# Mutating a nanobody against a bacterial toxin

The starting design was a 112-residue nanobody, modelled against a helical face of a bacterial toxin. All structures and effects on binding described here came from computation, not measurement.

Target sequence: MRIRLSAAARRDLSGIWSYSAEKWDRAQADRYIRVIADGFDRLAAGTAKSRSADDIRRGYFKLVVGSHVVFYRKGASDVIEVVRILHQQMDFDRHL

Starting nanobody: EVQLVESGGGLVQAGGSLRLSCVASGIDISETIMAWYRQPPGNERDWVATIIDDIGHYADSVKGRFTVSRDNAKNTLYLQMNSLEPEDTATYYCWDILRNIWGQGTLVTVSS

Predicted complex (target, then binder):
């Protein structure tokens, strides 16, 4: 399976990187992005322990990675579309 | 085969400019996070710049002098380096952060 990031998910990653770099340092920001990207790799490999997110948005799935939740949907032809990457403390209904 | 290959390094006088290229093959750089790192002789690899969603982020030591960009049609990441200083001497590496792929590096030497 292939991972595709939506424009919103790419902006989410940009904000996560910037926040992490400001809060800690840039090496830690890079490592945290790698933690999230390892989650993408597990989704692509079919080894991730993800859950349905139908209660928030029909047809969505979620995966907890670090302090964030990766929201995704399954597209045609073995594509996983990552729609958003939101902090665990956010109101998901308002941000999806 | 998946590769990142840097080029454009060389010897330059202080105050000069260089443009580094990082050509990707086997992958598409348009939807990933790319970075430039550098390793000064005898030192550890240091962060230089990261490009996310076409927004560049820069180390304080290079801000205002260096610009990261990419050309999706050529599948190439660039680092434009202006007002070079001897302290910029290093091997420069590009990195696809999401895929965890590094280039082989290109040497930049800045002389007085």
């Amino acid at each position: 399976m292939r991972i595709r990031l939506s424009a919103a998910a790419r902006r989410d990653l940009s904000g996560i990187w910037s926040y992490s770099a400001e809060k800690w340092d840039r090496a830690q920001a890079d490592r945290y992005i790698r933690v999230i990207a390892d989650g993408f790799d597990r989704l692509a490999a079919g080894t991730a322990k993800s859950r349905s997110a139908d209660d928030i948005r029909r047809g969505y799935f979620k995966l907890v990675v670090g302090s964030h939740v990766v929201f995704y949907r399954k597209g045609a032809s073995d594509v996983i579309e990552v729609v958003r990457i939101l902090h665990q403390q956010m109101d998901f209904d308002r941000h999806l | 085969e998946v590769q990142l290959v840097e080029s454009g390094g060389g010897l330059v006088q202080a105050g000069g400019s260089l443009r580094l290229s990082c050509v990707a093959s086997g992958i598409d750089i348009s939807e990933t996070i790319m970075a430039w790192y550098r390793q000064p002789p005898g030192n550890e690899r240091d962060w230089v710049a990261t490009i996310i969603d076409d927004i560049g982020h820069y180390a304080d030591s290079v801000k205002g002098r260096f610009t990261v960009s990419r050309d999706n049609a050529k599948n190439t990441l660039y680092l434009q380096m202006n007002s070079l200083e001897p302290e910029d001497t290093a091997t420069y590496y590009c990195w696809d952060i999401l895929r965890n792929i590094w280039g082989q590096g290109t040497l930049v030497t800045v002389s007085s």

Numbering runs sequentially along each chain, without an antibody scheme. The nanobody's framework W47 and its CDR2 residues T50, I52 and H57 gathered around target W17, while D53 formed a salt bridge with target R10. In CDR1, I33 lay against target L13 and I33. CDR3 covered target D30 and R34 through W95, I97, L98 and N100, and framework Y37 hydrogen-bonded to target D30.

## Round 1: I52D

I52D loosened the predicted hold on the target. The CDR2 isoleucine had rested on target S14 and W17. Aspartate gained a salt bridge to target R10 and a hydrogen bond to S14 but left W17, suggesting that the polar bonds did not repay the lost packing.

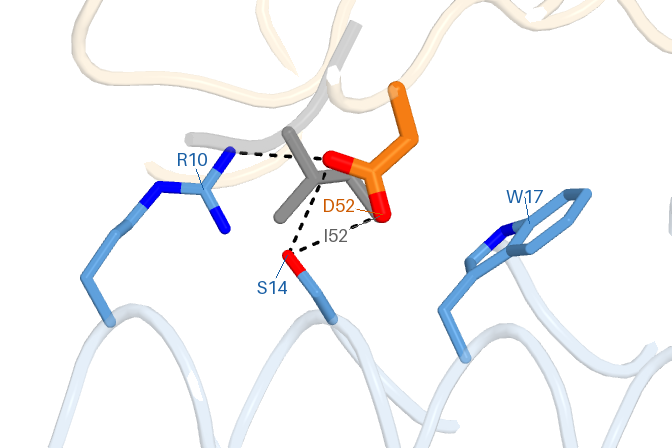
I52D with target R10, S14 and W17, showing the old side chain in gray, the new one in orange and target residues in blue. Here and below, any dashes link polar atoms that lie close in one sampled model; the description keeps to bonds found in a majority of the models.

## Round 2: I97V/N100T

Against the starting design, I97V/N100T likely lost on binding. I97 had packed against target D30, I33 and R34, with a backbone hydrogen bond to R34, whereas valine only grazed D30. Threonine gave up N100's contact with target R34. Either loss could have been responsible.

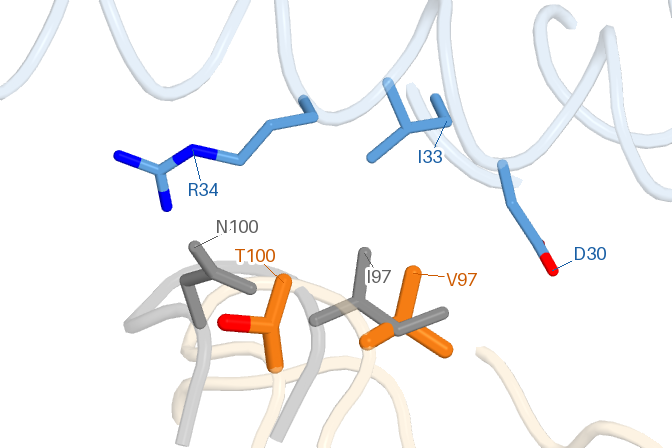
I97V/N100T with target D30, I33 and R34.

## Round 3: I97R

I97R appeared highly detrimental to predicted binding. No reliable pose emerged, so there were no new contacts to read. A long, positive side chain may have been a poor fit between target I33 and R34.

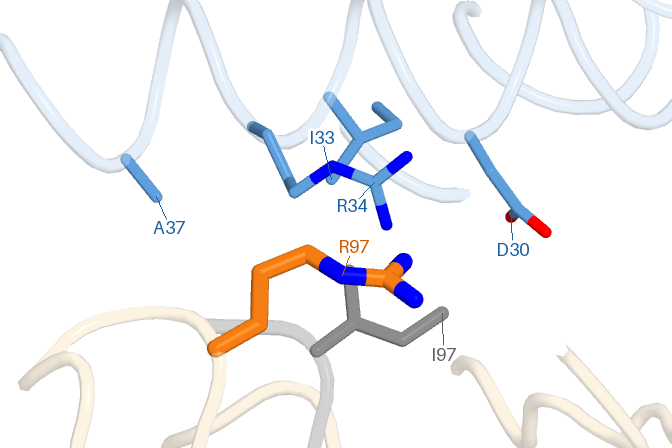
I97R with target D30, I33, R34 and A37.

## Round 4: N100W

The binder carrying N100W showed a loss of predicted affinity. Tryptophan still touched target R34, but W95 and I97 both lost their contacts with that arginine. The large ring probably disturbed its CDR3 neighbours.

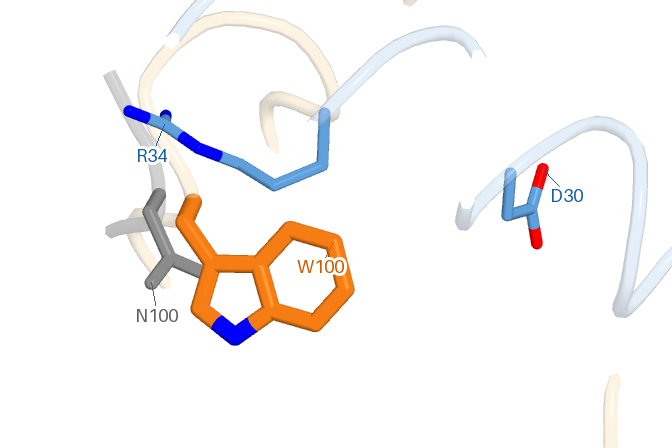
N100W with target D30 and R34.

## Round 5: I52Q/W95Q

With I52Q/W95Q, the modelled hold was much looser, and the complex could not be placed reliably. Polar amides replaced two hydrophobic side chains, one facing target S14 and W17, the other target D30 and R34. Their separate costs could not be told apart.

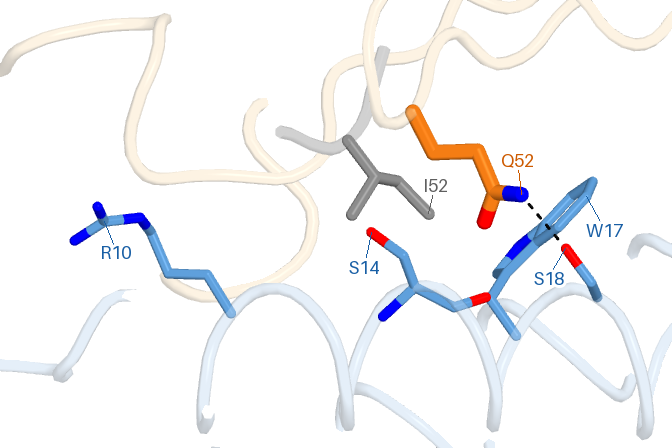
I52Q with target R10, S14, W17 and S18.

## Round 6: H57F/N100T

H57F/N100T likely lost on binding by a wide margin, leaving no trustworthy pose. H57 had leaned on target W17 and N100 on target R34, so both sides of the interface were altered at once.

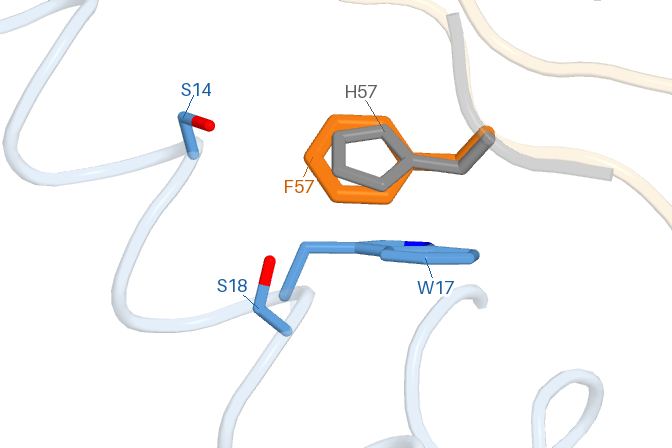
H57F with target S14, W17 and S18.

## Round 7: W95F

W95F appeared detrimental to predicted binding. The CDR3 tryptophan had lain across target D30 and R34, while phenylalanine made no lasting contact. The smaller ring presumably fell short.

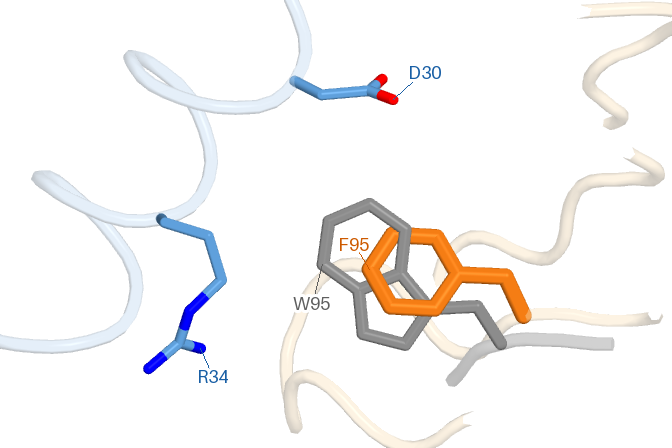
W95F with target D30 and R34.

## Round 8: I52E

The binder carrying I52E showed essentially no change in predicted affinity, and the mutation was not kept. Glutamate hydrogen-bonded to target S14 and S18 and still packed against W17. Its extra methylene may have preserved the contact that aspartate lost.

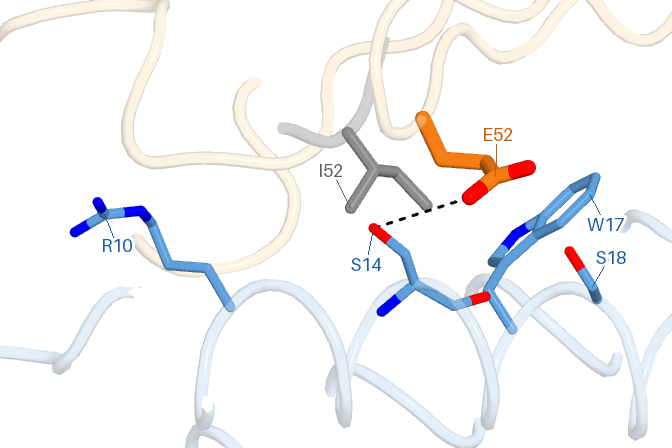
I52E with target R10, S14, W17 and S18.

## Round 9: W95F/R99Q

W95F/R99Q loosened the predicted hold. F95 again missed target D30 and R34, glutamine dropped R99's glancing contact with R34, and T50 left target W17. W95F had already been unfavorable alone, so R99Q's share was unclear.

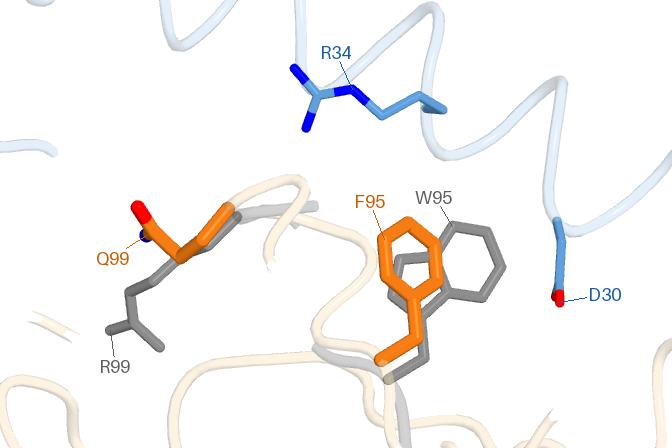
W95F/R99Q with target D30 and R34.

## Round 10: I33Y/D53S

Against the starting design, I33Y/D53S likely won on binding, and it became the best design so far. Tyrosine kept the contacts with target L13 and I33, perhaps covering that hydrophobic patch more fully. Serine exchanged the salt bridge to target R10 for simple packing.

The pose shifted: I55 and H57 engaged target S14, the latter by a hydrogen bond, and L98 packed against target R34. Meanwhile Y37 lost its bond to target D30, W95 left target R34, and I97 left target I33. Neither mutation could be credited alone.

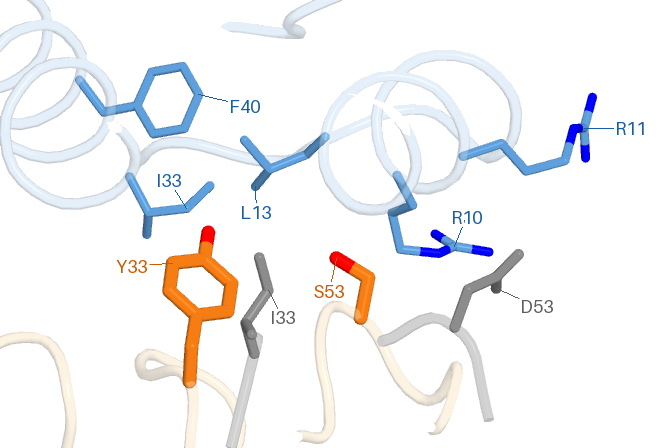
I33Y/D53S with target R10, R11, L13, I33 and F40.

## Round 11: T32F/H57T

T32F/H57T appeared highly detrimental to predicted binding. In CDR1, T32 had made no lasting contact, and phenylalanine reached target R10. T57 touched target W17 and R26 but lacked histidine's hydrogen bond to S14. The binder shifted, taking Y33 off target I33 and W47 off target W17.

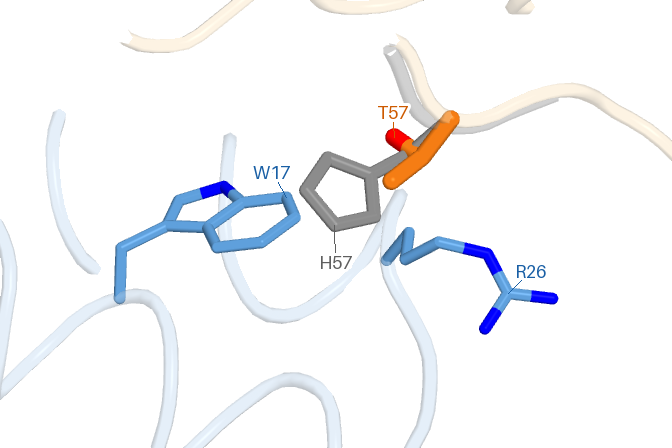
H57T with target W17 and R26, the old binder laid onto the new pose.

## Round 12: T32F

Compared with the best design so far, T32F alone showed a large loss of predicted affinity. Neither side chain held the target steadily. Elsewhere, I55 left target S14 and L98 left target R34, but other contacts formed, so the interface did not readily explain so large a drop.

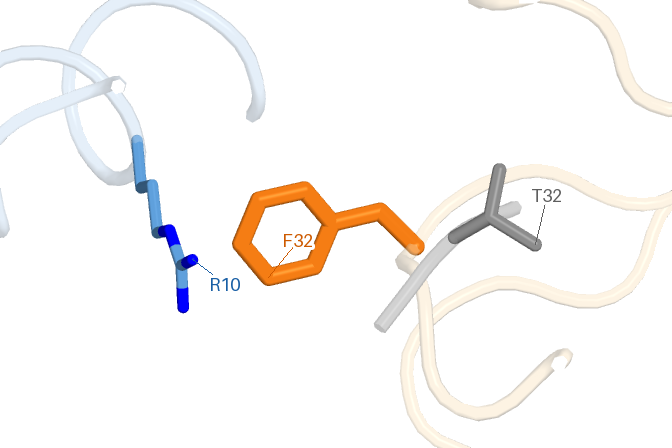
T32F with target R10, the old binder laid onto the new pose.

## Round 13: S53T/L98I

S53T/L98I tightened the predicted hold, and both mutations were carried forward. Threonine stayed against target R10, while isoleucine kept leucine's contact with target R34 and lost the one with A37. The contacts offered no clear reason for the gain, though both new residues are beta-branched and might have steadied their loops.

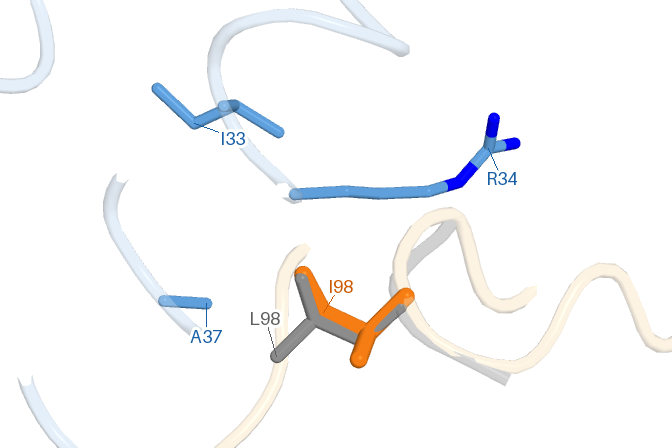
L98I with target I33, R34 and A37.

## Round 14: T32F/R99N

Against the best design so far, T32F/R99N likely lost heavily on binding. F32 now packed against target L5, R10 and L13, and N99 brushed target R34, where neither original residue had held a contact. But the pose shifted, pulling I52 off target L13 and I55 off target R11 and S14.

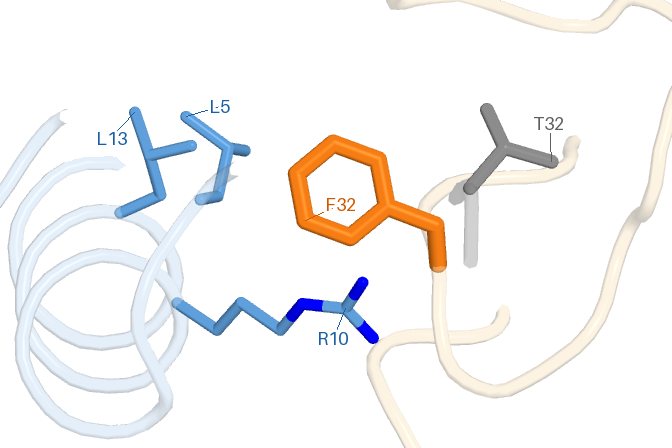
T32F with target L5, R10 and L13, the old binder laid onto the new pose.

## Round 15: R99N

R99N alone appeared highly detrimental to predicted binding. Asparagine only skimmed target R34, yet the binder moved. CDR1 gained hydrogen bonds, while W47, I52 and T53 lost target W17, L13 and R10, respectively. R99 had no lasting target contact, so its role may have been to support the shape of CDR3.

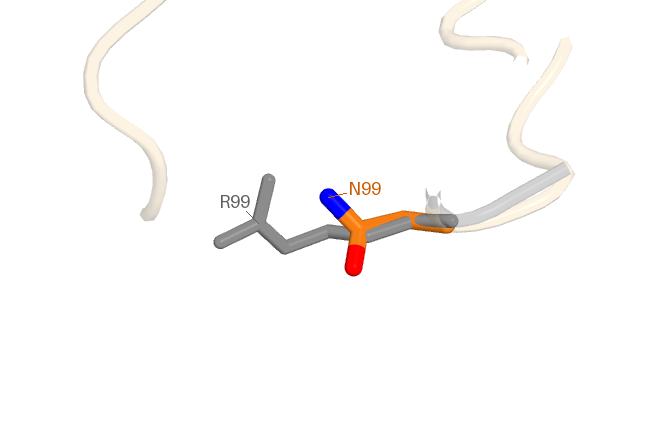
R99N, with the old binder laid onto the new pose and no target residue near enough to draw.

## Round 16: Y33G/I97F

The binder carrying Y33G/I97F showed a large loss of predicted affinity. Glycine vacated target L13 and I33, and F97 took over that patch, abandoning I97's contacts with target D30 and R34. In the shifted pose, T50 and I52 left target W17. Covering the patch from another loop apparently did not compensate.

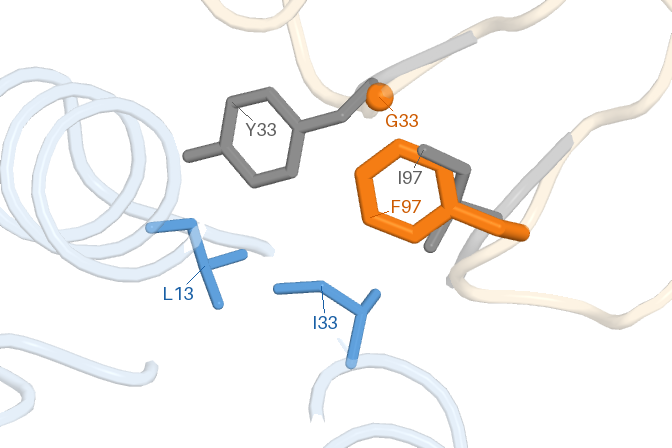
Y33G/I97F with target L13 and I33, the old binder laid onto the new pose.

## Round 17: I55K/H57F

With I55K/H57F, the modelled hold was much looser. Lysine lost I55's packing against target R11 and S14, possibly repelled by the arginine. F57 touched target W17 and R26, but its side chain could not hydrogen-bond to S14. The pose shifted, and W47 again left target W17.

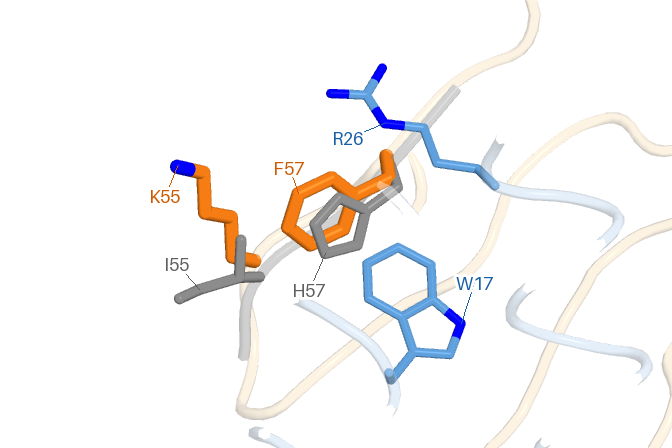
I55K/H57F with target W17 and R26, the old binder laid onto the new pose.

## Round 18: I55F

Against the best design so far, I55F likely won on binding, and it was kept. Phenylalanine met the same target residues, R11 and S14, and nearby T53 gained a contact with target L13. A flat ring suits packing along an arginine, and it may have seated CDR2 more snugly.

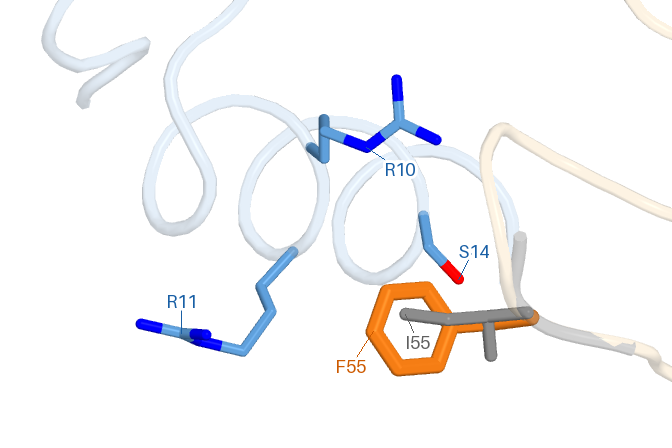
I55F with target R10, R11 and S14.

## Round 19: Y33R/I98F

Y33R/I98F appeared highly detrimental to predicted binding, and no reliable pose was found. It put a charge where tyrosine had covered target L13 and I33, and a bulky ring where isoleucine had met target R34. Either could have upset the fit.

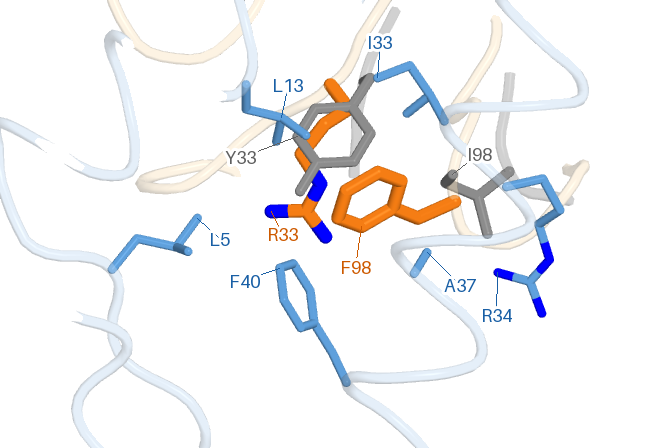
Y33R/I98F with target L5, L13, I33, R34, A37 and F40.

## The final design

The best design overall came from round 18 and carried I33Y/D53T/I55F/L98I. It was predicted to bind far better than the start, with a confidently modelled interface.

Final nanobody: EVQLVESGGGLVQAGGSLRLSCVASGIDISETYMAWYRQPPGNERDWVATIITDFGHYADSVKGRFTVSRDNAKNTLYLQMNSLEPEDTATYYCWDIIRNIWGQGTLVTVSS

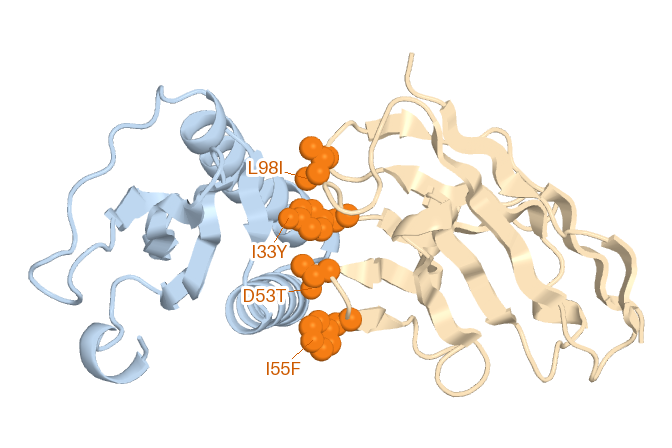
The final complex, with the target in pale blue, the binder in pale orange and the side chains that differ from the start as orange spheres.

## What this target wants

The predictions favored close packing across the helical face. Target W17 was surrounded by the binder's W47, T50, I52 and H57, with H57 also hydrogen-bonding to target S14. Position 52 seemed to need enough reach to touch W17, which isoleucine and glutamate both supplied. The hydrophobic patch at target L13 and I33 was covered by the binder's Y33.

Near target R10 and R11, the favored design had a small polar T53, hydrogen-bonded to the backbone of R10, and an aromatic F55, while D54 supplied a salt bridge to R10. At target D30 and R34, it used the large ring of W95 and the branched aliphatic side chains of I97 and I98.

The predictions argued against aspartate at binder position 52, a smaller ring at 95, arginine at 97 and tryptophan at 100. Replacing H57 or Y33 also fared badly, though only in combination with other mutations. Finally, they favored leaving T32 and R99 in place: neither held the target steadily, yet T32F and R99N each caused a large predicted loss.